The target is a putative bacterial pterin-4-alpha-carbinolamine dehydratase: MNPLSRSSCEACSAGSKALSAEQCTALLQQLPGWQLSSTDGMAQLSKTYLFSNFSQALAFSNQVGSISEAQNHHPQLVTEWGKVTVRWWTHALAGLHRNDFIMAARTDDLAQHAEGLKSS

The starting binder is a nanobody (VHH): QVKLQQSGGGLVQPGGSLRLSCAASESISRIVMLGWYRQAPGNQRELVATIFSDDITMYADSVKGRFTISRDNAKNTVYLQMNNLEPGDTAVYYCNLLVQINGYSRKNYWGQGTQVTVSS

The two are predicted to dock like this:
């Protein structure tokens, strides 16, 4: 279990700011398989998980949805046959917050127990 | 193993420019991130600039607007263009490459270091 996944998410207030380059670099090193990507000019954490079929991919997406609702912090989920792409970012900051890295680590924890997950 | 060979650097007057190069022994088109760090005598190493897999760039506040990180995937080389250099930029500059080894592990590789000296 990644220690980052056990961290508490913080409330993202109007005074919160996006992480520095040094902070993002250090946190990304703790998240194997995650990369930064850009969508509509915003930096996002992105990872793709492979599954044996569509049903298992959809079930994983629903599990990610459940932890997202619990934390009131929501990712982009792209569910395809045998594949789920998960992207985390903080809309209020148009960038990355420490919460995004925490939720990415928790997504990995869900994946470790997901039915039909393919090894990379 | 990935090997990083640095070149460039040297002595320059304040306001001058230098370009550092870091050539990788393997393709850099699929790296997690590649960055430049610097260390002055008696100080901790600090991040200067980072370029990520999707060409997202991030900079330390002290170099924003003066330094530009870029890469040439065909030459497996990353560059740091340093303009309007100040004496505070004097340091040994290191390139660093973070590579995804497999689905759940990553490894850092470091170049040998290049001295940059800014003095009148």
């Amino acid at each position: 279990m990644n220690p980052l996944s056990r961290s508490s998410c913080e409330a993202c207030s109007a005074g919160s700011k996006a992480l520095s380059a040094e902070q993002c670099t250090a946190l990304l090193q703790q998240l194997p398989g995650w990369q930064l990507s850009s969508t509509d000019g915003m930096a996002q954490l992105s990872k793709t998980y492979l599954f044996s079929n569509f049903s298992q991919a959809l079930a994983f997406s629903n599990q990610v949805g459940s932890i997202s609702e619990a934390q009131n912090h929501h990712p982009q989920l792209v569910t395809e046959w045998g594949k789920v792409t998960v992207r985390w970012w903080t809309h209020a900051l148009a960038g990355l917050h420490r919460n995004d890295f925490i939720m990415a680590a928790r997504t990995d924890d869900l994946a470790q127990h997901a039915e039909g997950l393919k090894s990379s | 193993q990935v090997k990083l060979q640095q070149s460039g650097g040297g002595l320059v007057q304040p306001g001058g420019s230098l370009r550092l190069s870091c050539a990788a022994s393997e393709s850099i088109s699929r790296i997690v991130m590649l960055g430049w760090y610097r260390q002055a005598p008696g100080n901790q190493r600090e991040l200067v600039a980072t370029i990520f897999s999707d060409d997202i760039t991030m900079y330390a506040d002290s170099v924003k607007g003066r330094f530009t990180i870029s890469r040439d995937n065909a030459k497996n080389t990353v560059y740091l263009q340093m303009n309007n250099l100040e004496p505070g930029d004097t340091a040994v500059y290191y390139c660093n490459l973070l590579v995804q080894i497999n689905g759940y592990s990553r490894k850092n590789y470091w170049g040998q270091g290049t001295q940059v000296t800014v003095s009148s």

The site comprises the target's helical stretch from A21 to Q30, a loop from L31 to W34, and a strand from Q35 to S38. The nanobody meets the helix with all three CDRs and a framework residue, the loop with CDR3, and the strand with CDR2. Numbering is sequential along each chain and follows no antibody scheme.

All structures and binding outcomes here come from computation, and none has been measured. Each design makes one change to the best so far, the incumbent.

What happens with L98H, which replaces a CDR3 leucine resting on the target's Q29?

The design ranks far worse and cannot be placed reliably on the target. The polar, rigid ring may fit poorly where leucine packs.

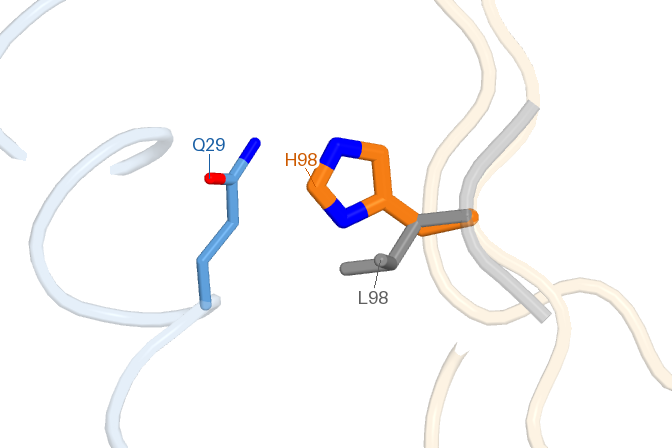
L98H overlaid on the earlier pose beside Q29, with the old side chain gray, the new one orange and the target blue. These views use one predicted model apiece and draw its polar contacts as dashes; the text follows the consensus of the predictions, so the two can differ.

What about R106Q, where the CDR3 arginine hydrogen-bonds to the target backbone at L28, L31 and W34 and lies against P32?

Predicted affinity rises, making this the incumbent. Glutamine keeps the P32 contact and bonds to the backbone of L28 and Q29. Binder G103 and N108 gain bonds to target K47 and Q29 respectively, while binder S53 loses its bond to Q35. The smaller side chain may let CDR3 settle better.

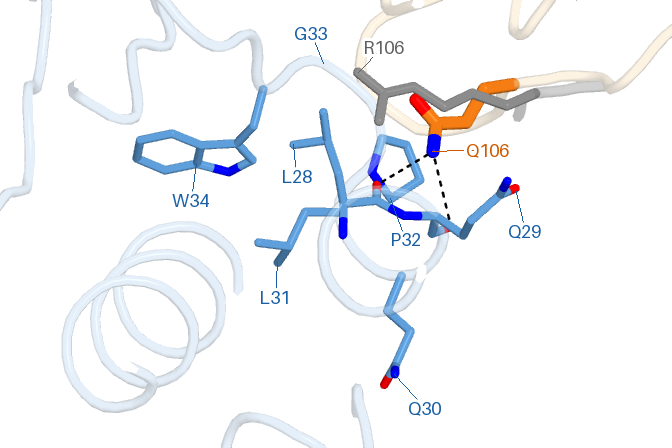
R106Q with target residues L28 through W34.

How does N108D fare, given that this CDR3 asparagine now hydrogen-bonds to target Q29?

It brings a large predicted loss, with no dependable binding pose. Aspartate removes a hydrogen-bond donor and adds a charge, either of which could spoil the pairing.

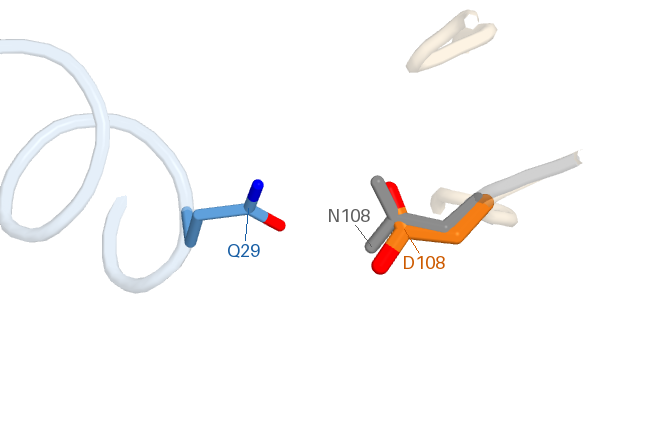
N108D overlaid on the earlier pose beside target Q29.

In CDR1, M33 lies against target T25 and Q29. What does M33L do?

It is predicted to impair binding. Leucine keeps T25 but trades Q29 for L28, which binder V32 stops touching, although binder S53 regains its Q35 bond. Methionine's unbranched chain may follow the helix better.

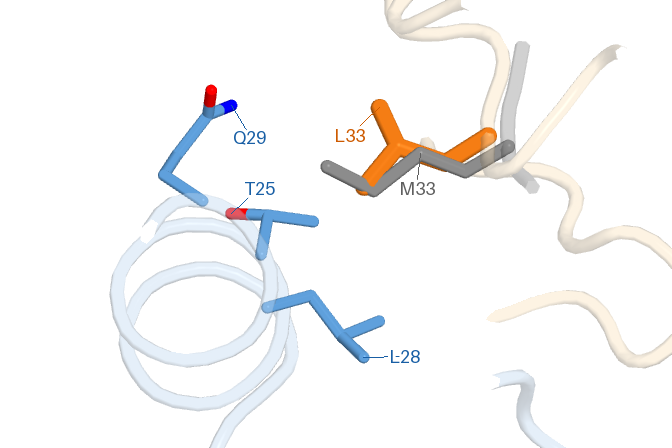
M33L with target T25, L28 and Q29.

What follows from Q100N, shortening a CDR3 glutamine that touches target P32 and G33 and bonds to the G33 backbone?

Predicted affinity falls sharply, and the pose becomes uncertain. In this incumbent, the shorter amide may be unable to reach the loop without disturbing other contacts.

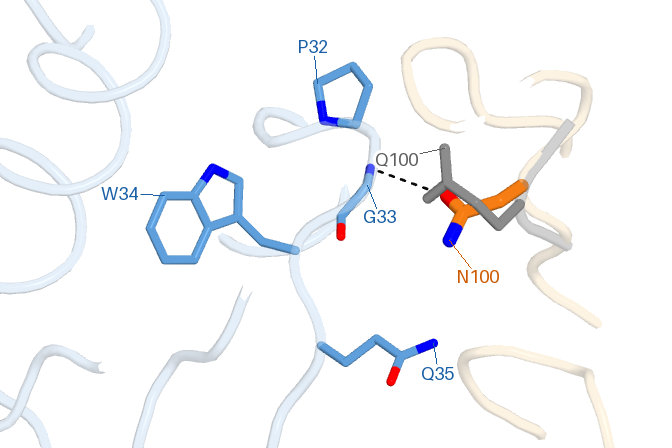
Q100N with target residues P32 through Q35.

The CDR2 ring of F52 sits against target T25, L28 and L36. How does F52L compare?

It ranks far worse, and no trustworthy complex emerges. Leucine is also hydrophobic, but probably too small to cover this patch.

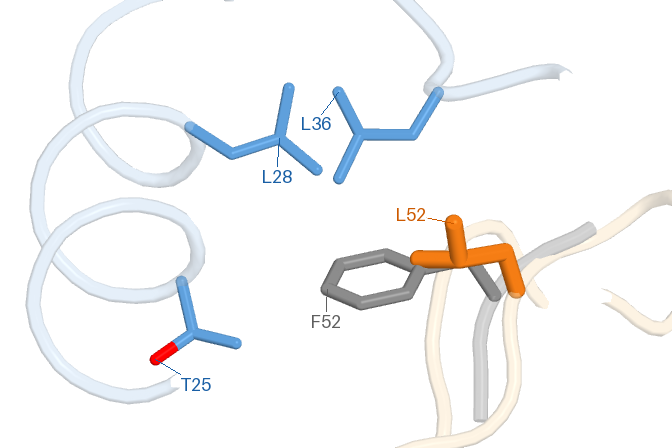
F52L with target T25, L28 and L36.

What comes of Y104H, at a CDR3 tyrosine that only grazes target P32 and L117?

The ranking hardly moves, so the incumbent stays. Histidine still brushes P32, while binder S53 gains a bond to Q35 and binder G103 loses its bond to K47. So light a contact may make the kind of ring unimportant.

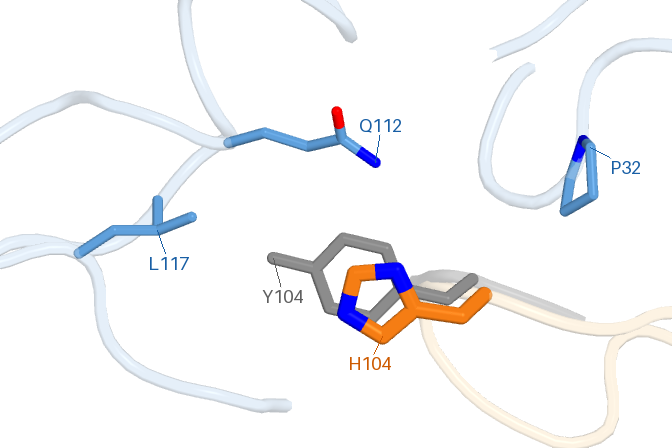
Y104H with target P32, Q112 and L117.

And M58L, where the CDR2 methionine leans on target A21 and C24?

Predicted affinity decreases greatly, leaving no reliable pose to inspect. Leucine may lack the reach or flexibility needed at the start of the helix.

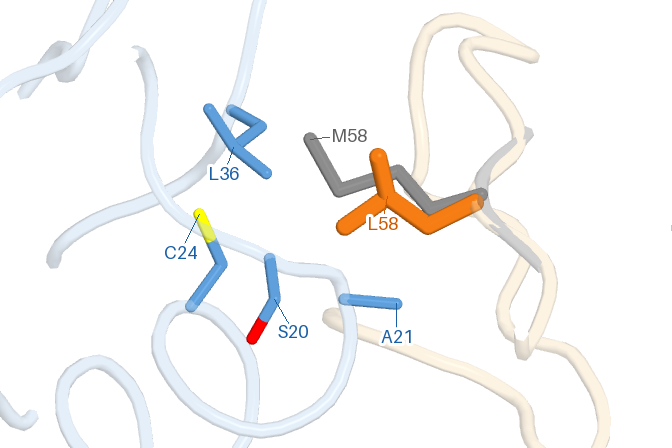
M58L overlaid on the earlier pose near target A21 and C24.

What if M33F puts a ring where the CDR1 methionine meets target T25 and Q29?

The result is a large predicted loss, without a convincing placement. The ring may crowd the helix. Together with the leucine result, this suggests that the position needs a slender, flexible chain.

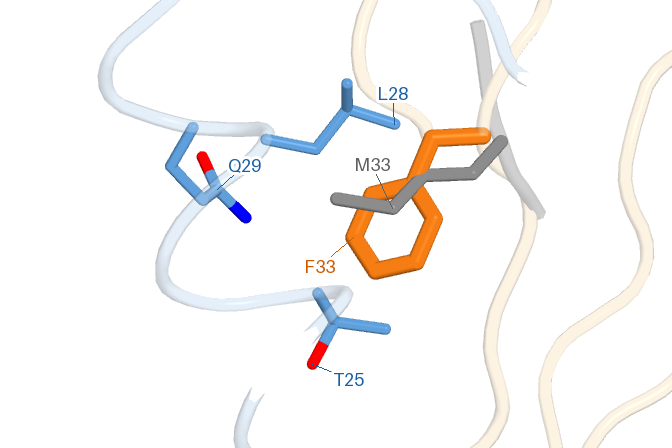
M33F overlaid on the earlier pose with target T25, L28 and Q29.

What does S105G do, removing a CDR3 side chain that just skims target P32?

The design ranks worse. The faint P32 contact remains, but binder G103 loses its backbone bond to target K47. Glycine may loosen the loop that positions this bond.

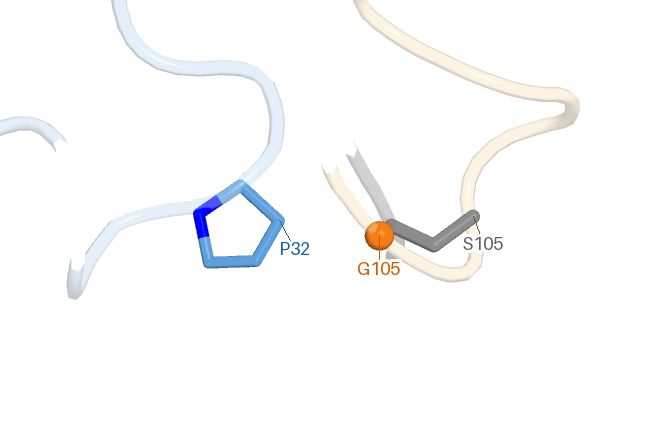
S105G beside target P32.

In CDR2, D54 touches target S37 and hydrogen-bonds to the S38 backbone. What happens with D54A?

Predicted affinity increases greatly, and the change is carried forward. Alanine keeps only the S37 contact. Binder S53 and Q100 both gain bonds to target Q35, while Q100 gives up its G33 bond and binder I56 leaves S37. Partly burying the aspartate's charge may cost more than its hydrogen bond repays.

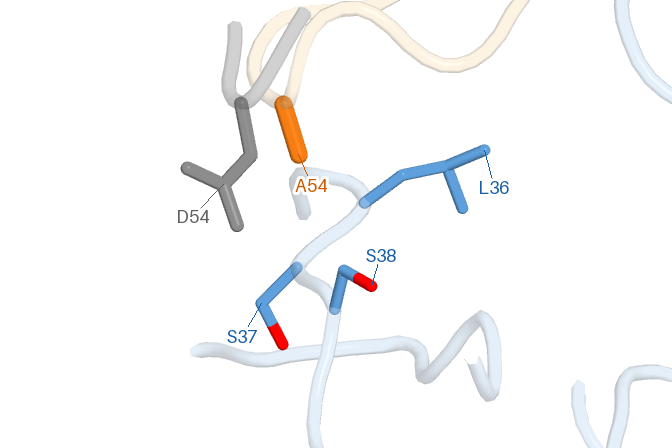
D54A with target L36, S37 and S38.

How does the reversal Q106R fare, replacing the CDR3 glutamine that touches target P32 and bonds to the L28 and Q29 backbone?

It ranks far worse. Arginine recovers its original backbone bonds and keeps P32, but binder L47, T50 and F52 all lose contact with target T25. Its length may shift the nanobody away from the helix.

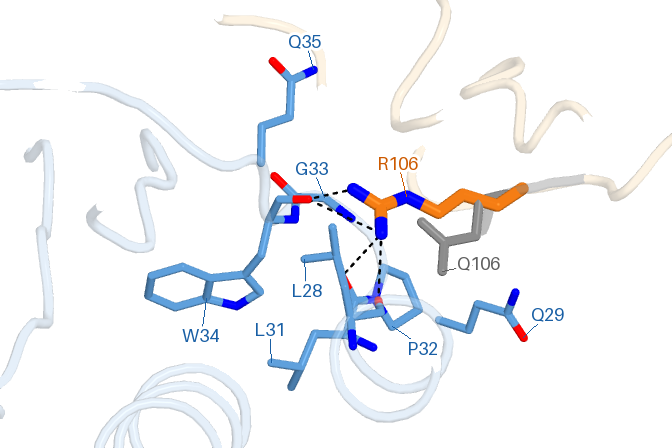
Q106R with target L28, Q29, L31, P32 and W34.

What does Q100N do now that this CDR3 glutamine touches target G33 and bonds to Q35?

This time it is predicted to improve binding, and the design becomes the incumbent. Asparagine stays against G33 and bonds to the backbone of G33 and W34, and binder Y104 reaches target S119. Binder L47 leaves T25, and binder S53 and Q106 lose their bonds to Q35 and Q29. Only D54A separates the two Q100N designs, so that change may reposition the interface enough to suit a shorter amide.

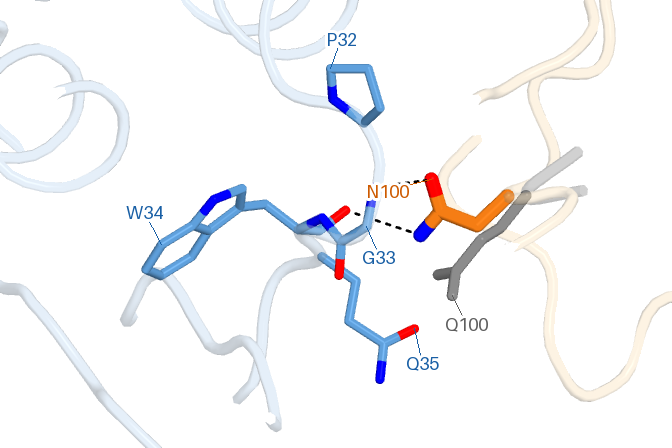
Q100N with target P32, G33, W34 and Q35.

What about A54L, enlarging the CDR2 alanine beside target S37?

This is a predicted loss. Leucine still touches S37 and binder I56 joins it, but framework L47 loses target E22. Extra bulk at the strand may tilt the nanobody.

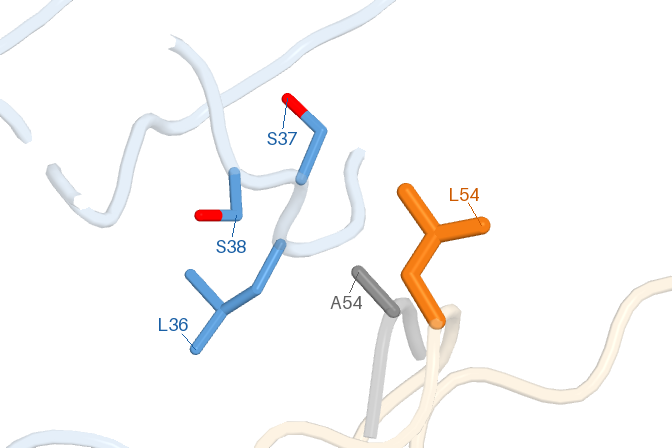
A54L with target residues L36 through S38.

Where does F52V rank, replacing the CDR2 ring that covers target L28 and L36?

It ranks far worse than the incumbent. Valine reaches only L36, and binder L47, A54 and N108 lose their links to target E22, S37 and Q29. As with leucine, a smaller side chain seems to leave the patch underfilled.

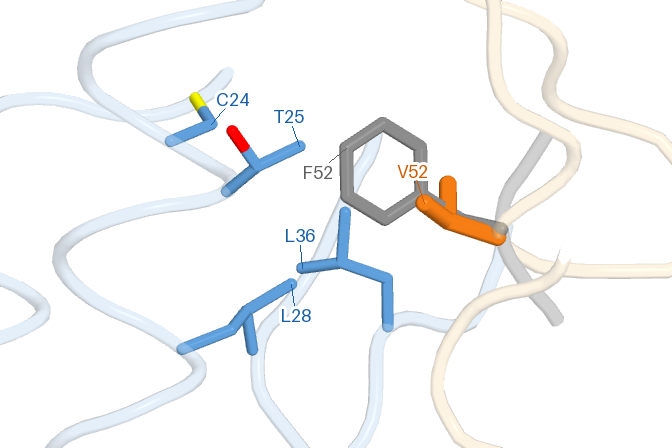
F52V with target C24, T25, L28 and L36.

What follows from G103L, at the CDR3 glycine whose backbone bonds to target K47?

Predicted affinity is about level, and glycine stays. Leucine keeps the bond and adds packing against target K47 and S120. The contacts do not explain why this brings no gain.

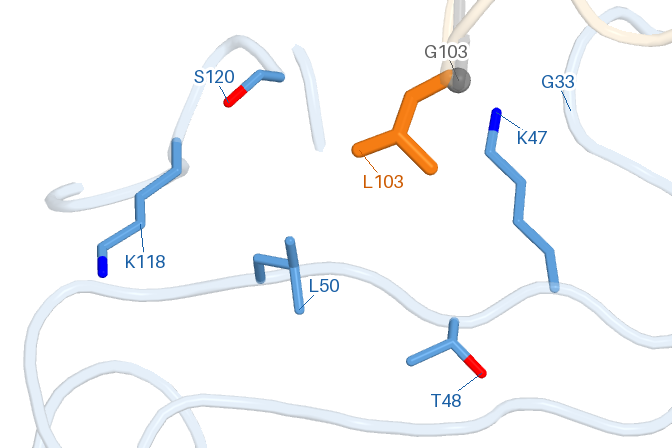
G103L near target K47 and S120.

And Y104F, removing the hydroxyl from the CDR3 tyrosine that lies on target L117 and S119?

The design ranks about the same and is not kept. Phenylalanine holds L117 but loses S119, suggesting that this contact contributes little.

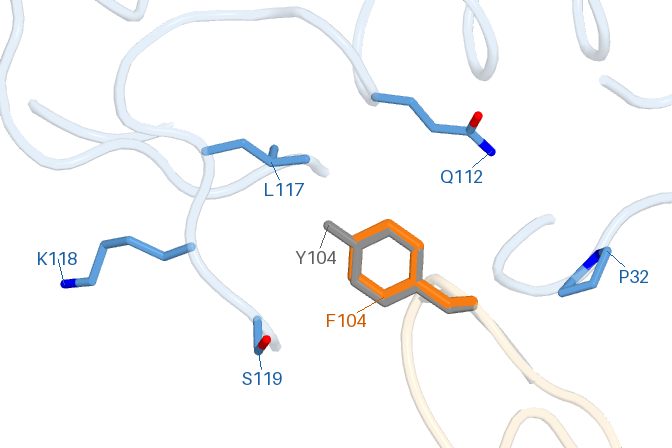
Y104F near target L117 and S119.

The best design overall carries D54A, Q100N and R106Q, and ranks far better than the start, with a confidently predicted interface: QVKLQQSGGGLVQPGGSLRLSCAASESISRIVMLGWYRQAPGNQRELVATIFSADITMYADSVKGRFTISRDNAKNTVYLQMNNLEPGDTAVYYCNLLVNINGYSQKNYWGQGTQVTVSS

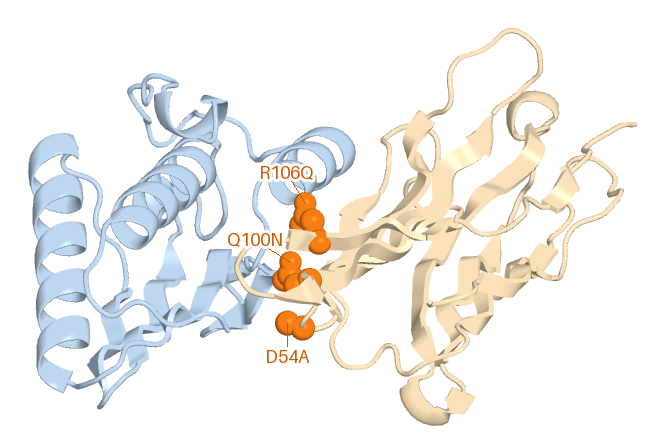
The final complex, with the target pale blue, the binder pale orange and the side chains changed by D54A, Q100N and R106Q as orange spheres.

What does this target want from a binder?

The predictions favor closely fitted nonpolar packing along the helix and adjoining strand. That means an aromatic ring at binder F52 over target L28 and L36, flexible methionines at binder M33 and M58, and binder L98 against target Q29. They also favor neutral amides in CDR3: N100 bonds to the target backbone at G33 and W34, Q106 to the backbone at L28, and N108 to Q29. At binder position 54, small, uncharged alanine does best, and N100 is favored only alongside it.

The changes to avoid in the binder are shrinking F52, putting leucine in place of either methionine, and adding a ring at 33 or 98. Aspartate at 54 or 108, arginine at 106 and glycine at 105 are also disfavored. Positions 103 and 104 tolerate the changes tried, but extra contact there brings no predicted gain by itself.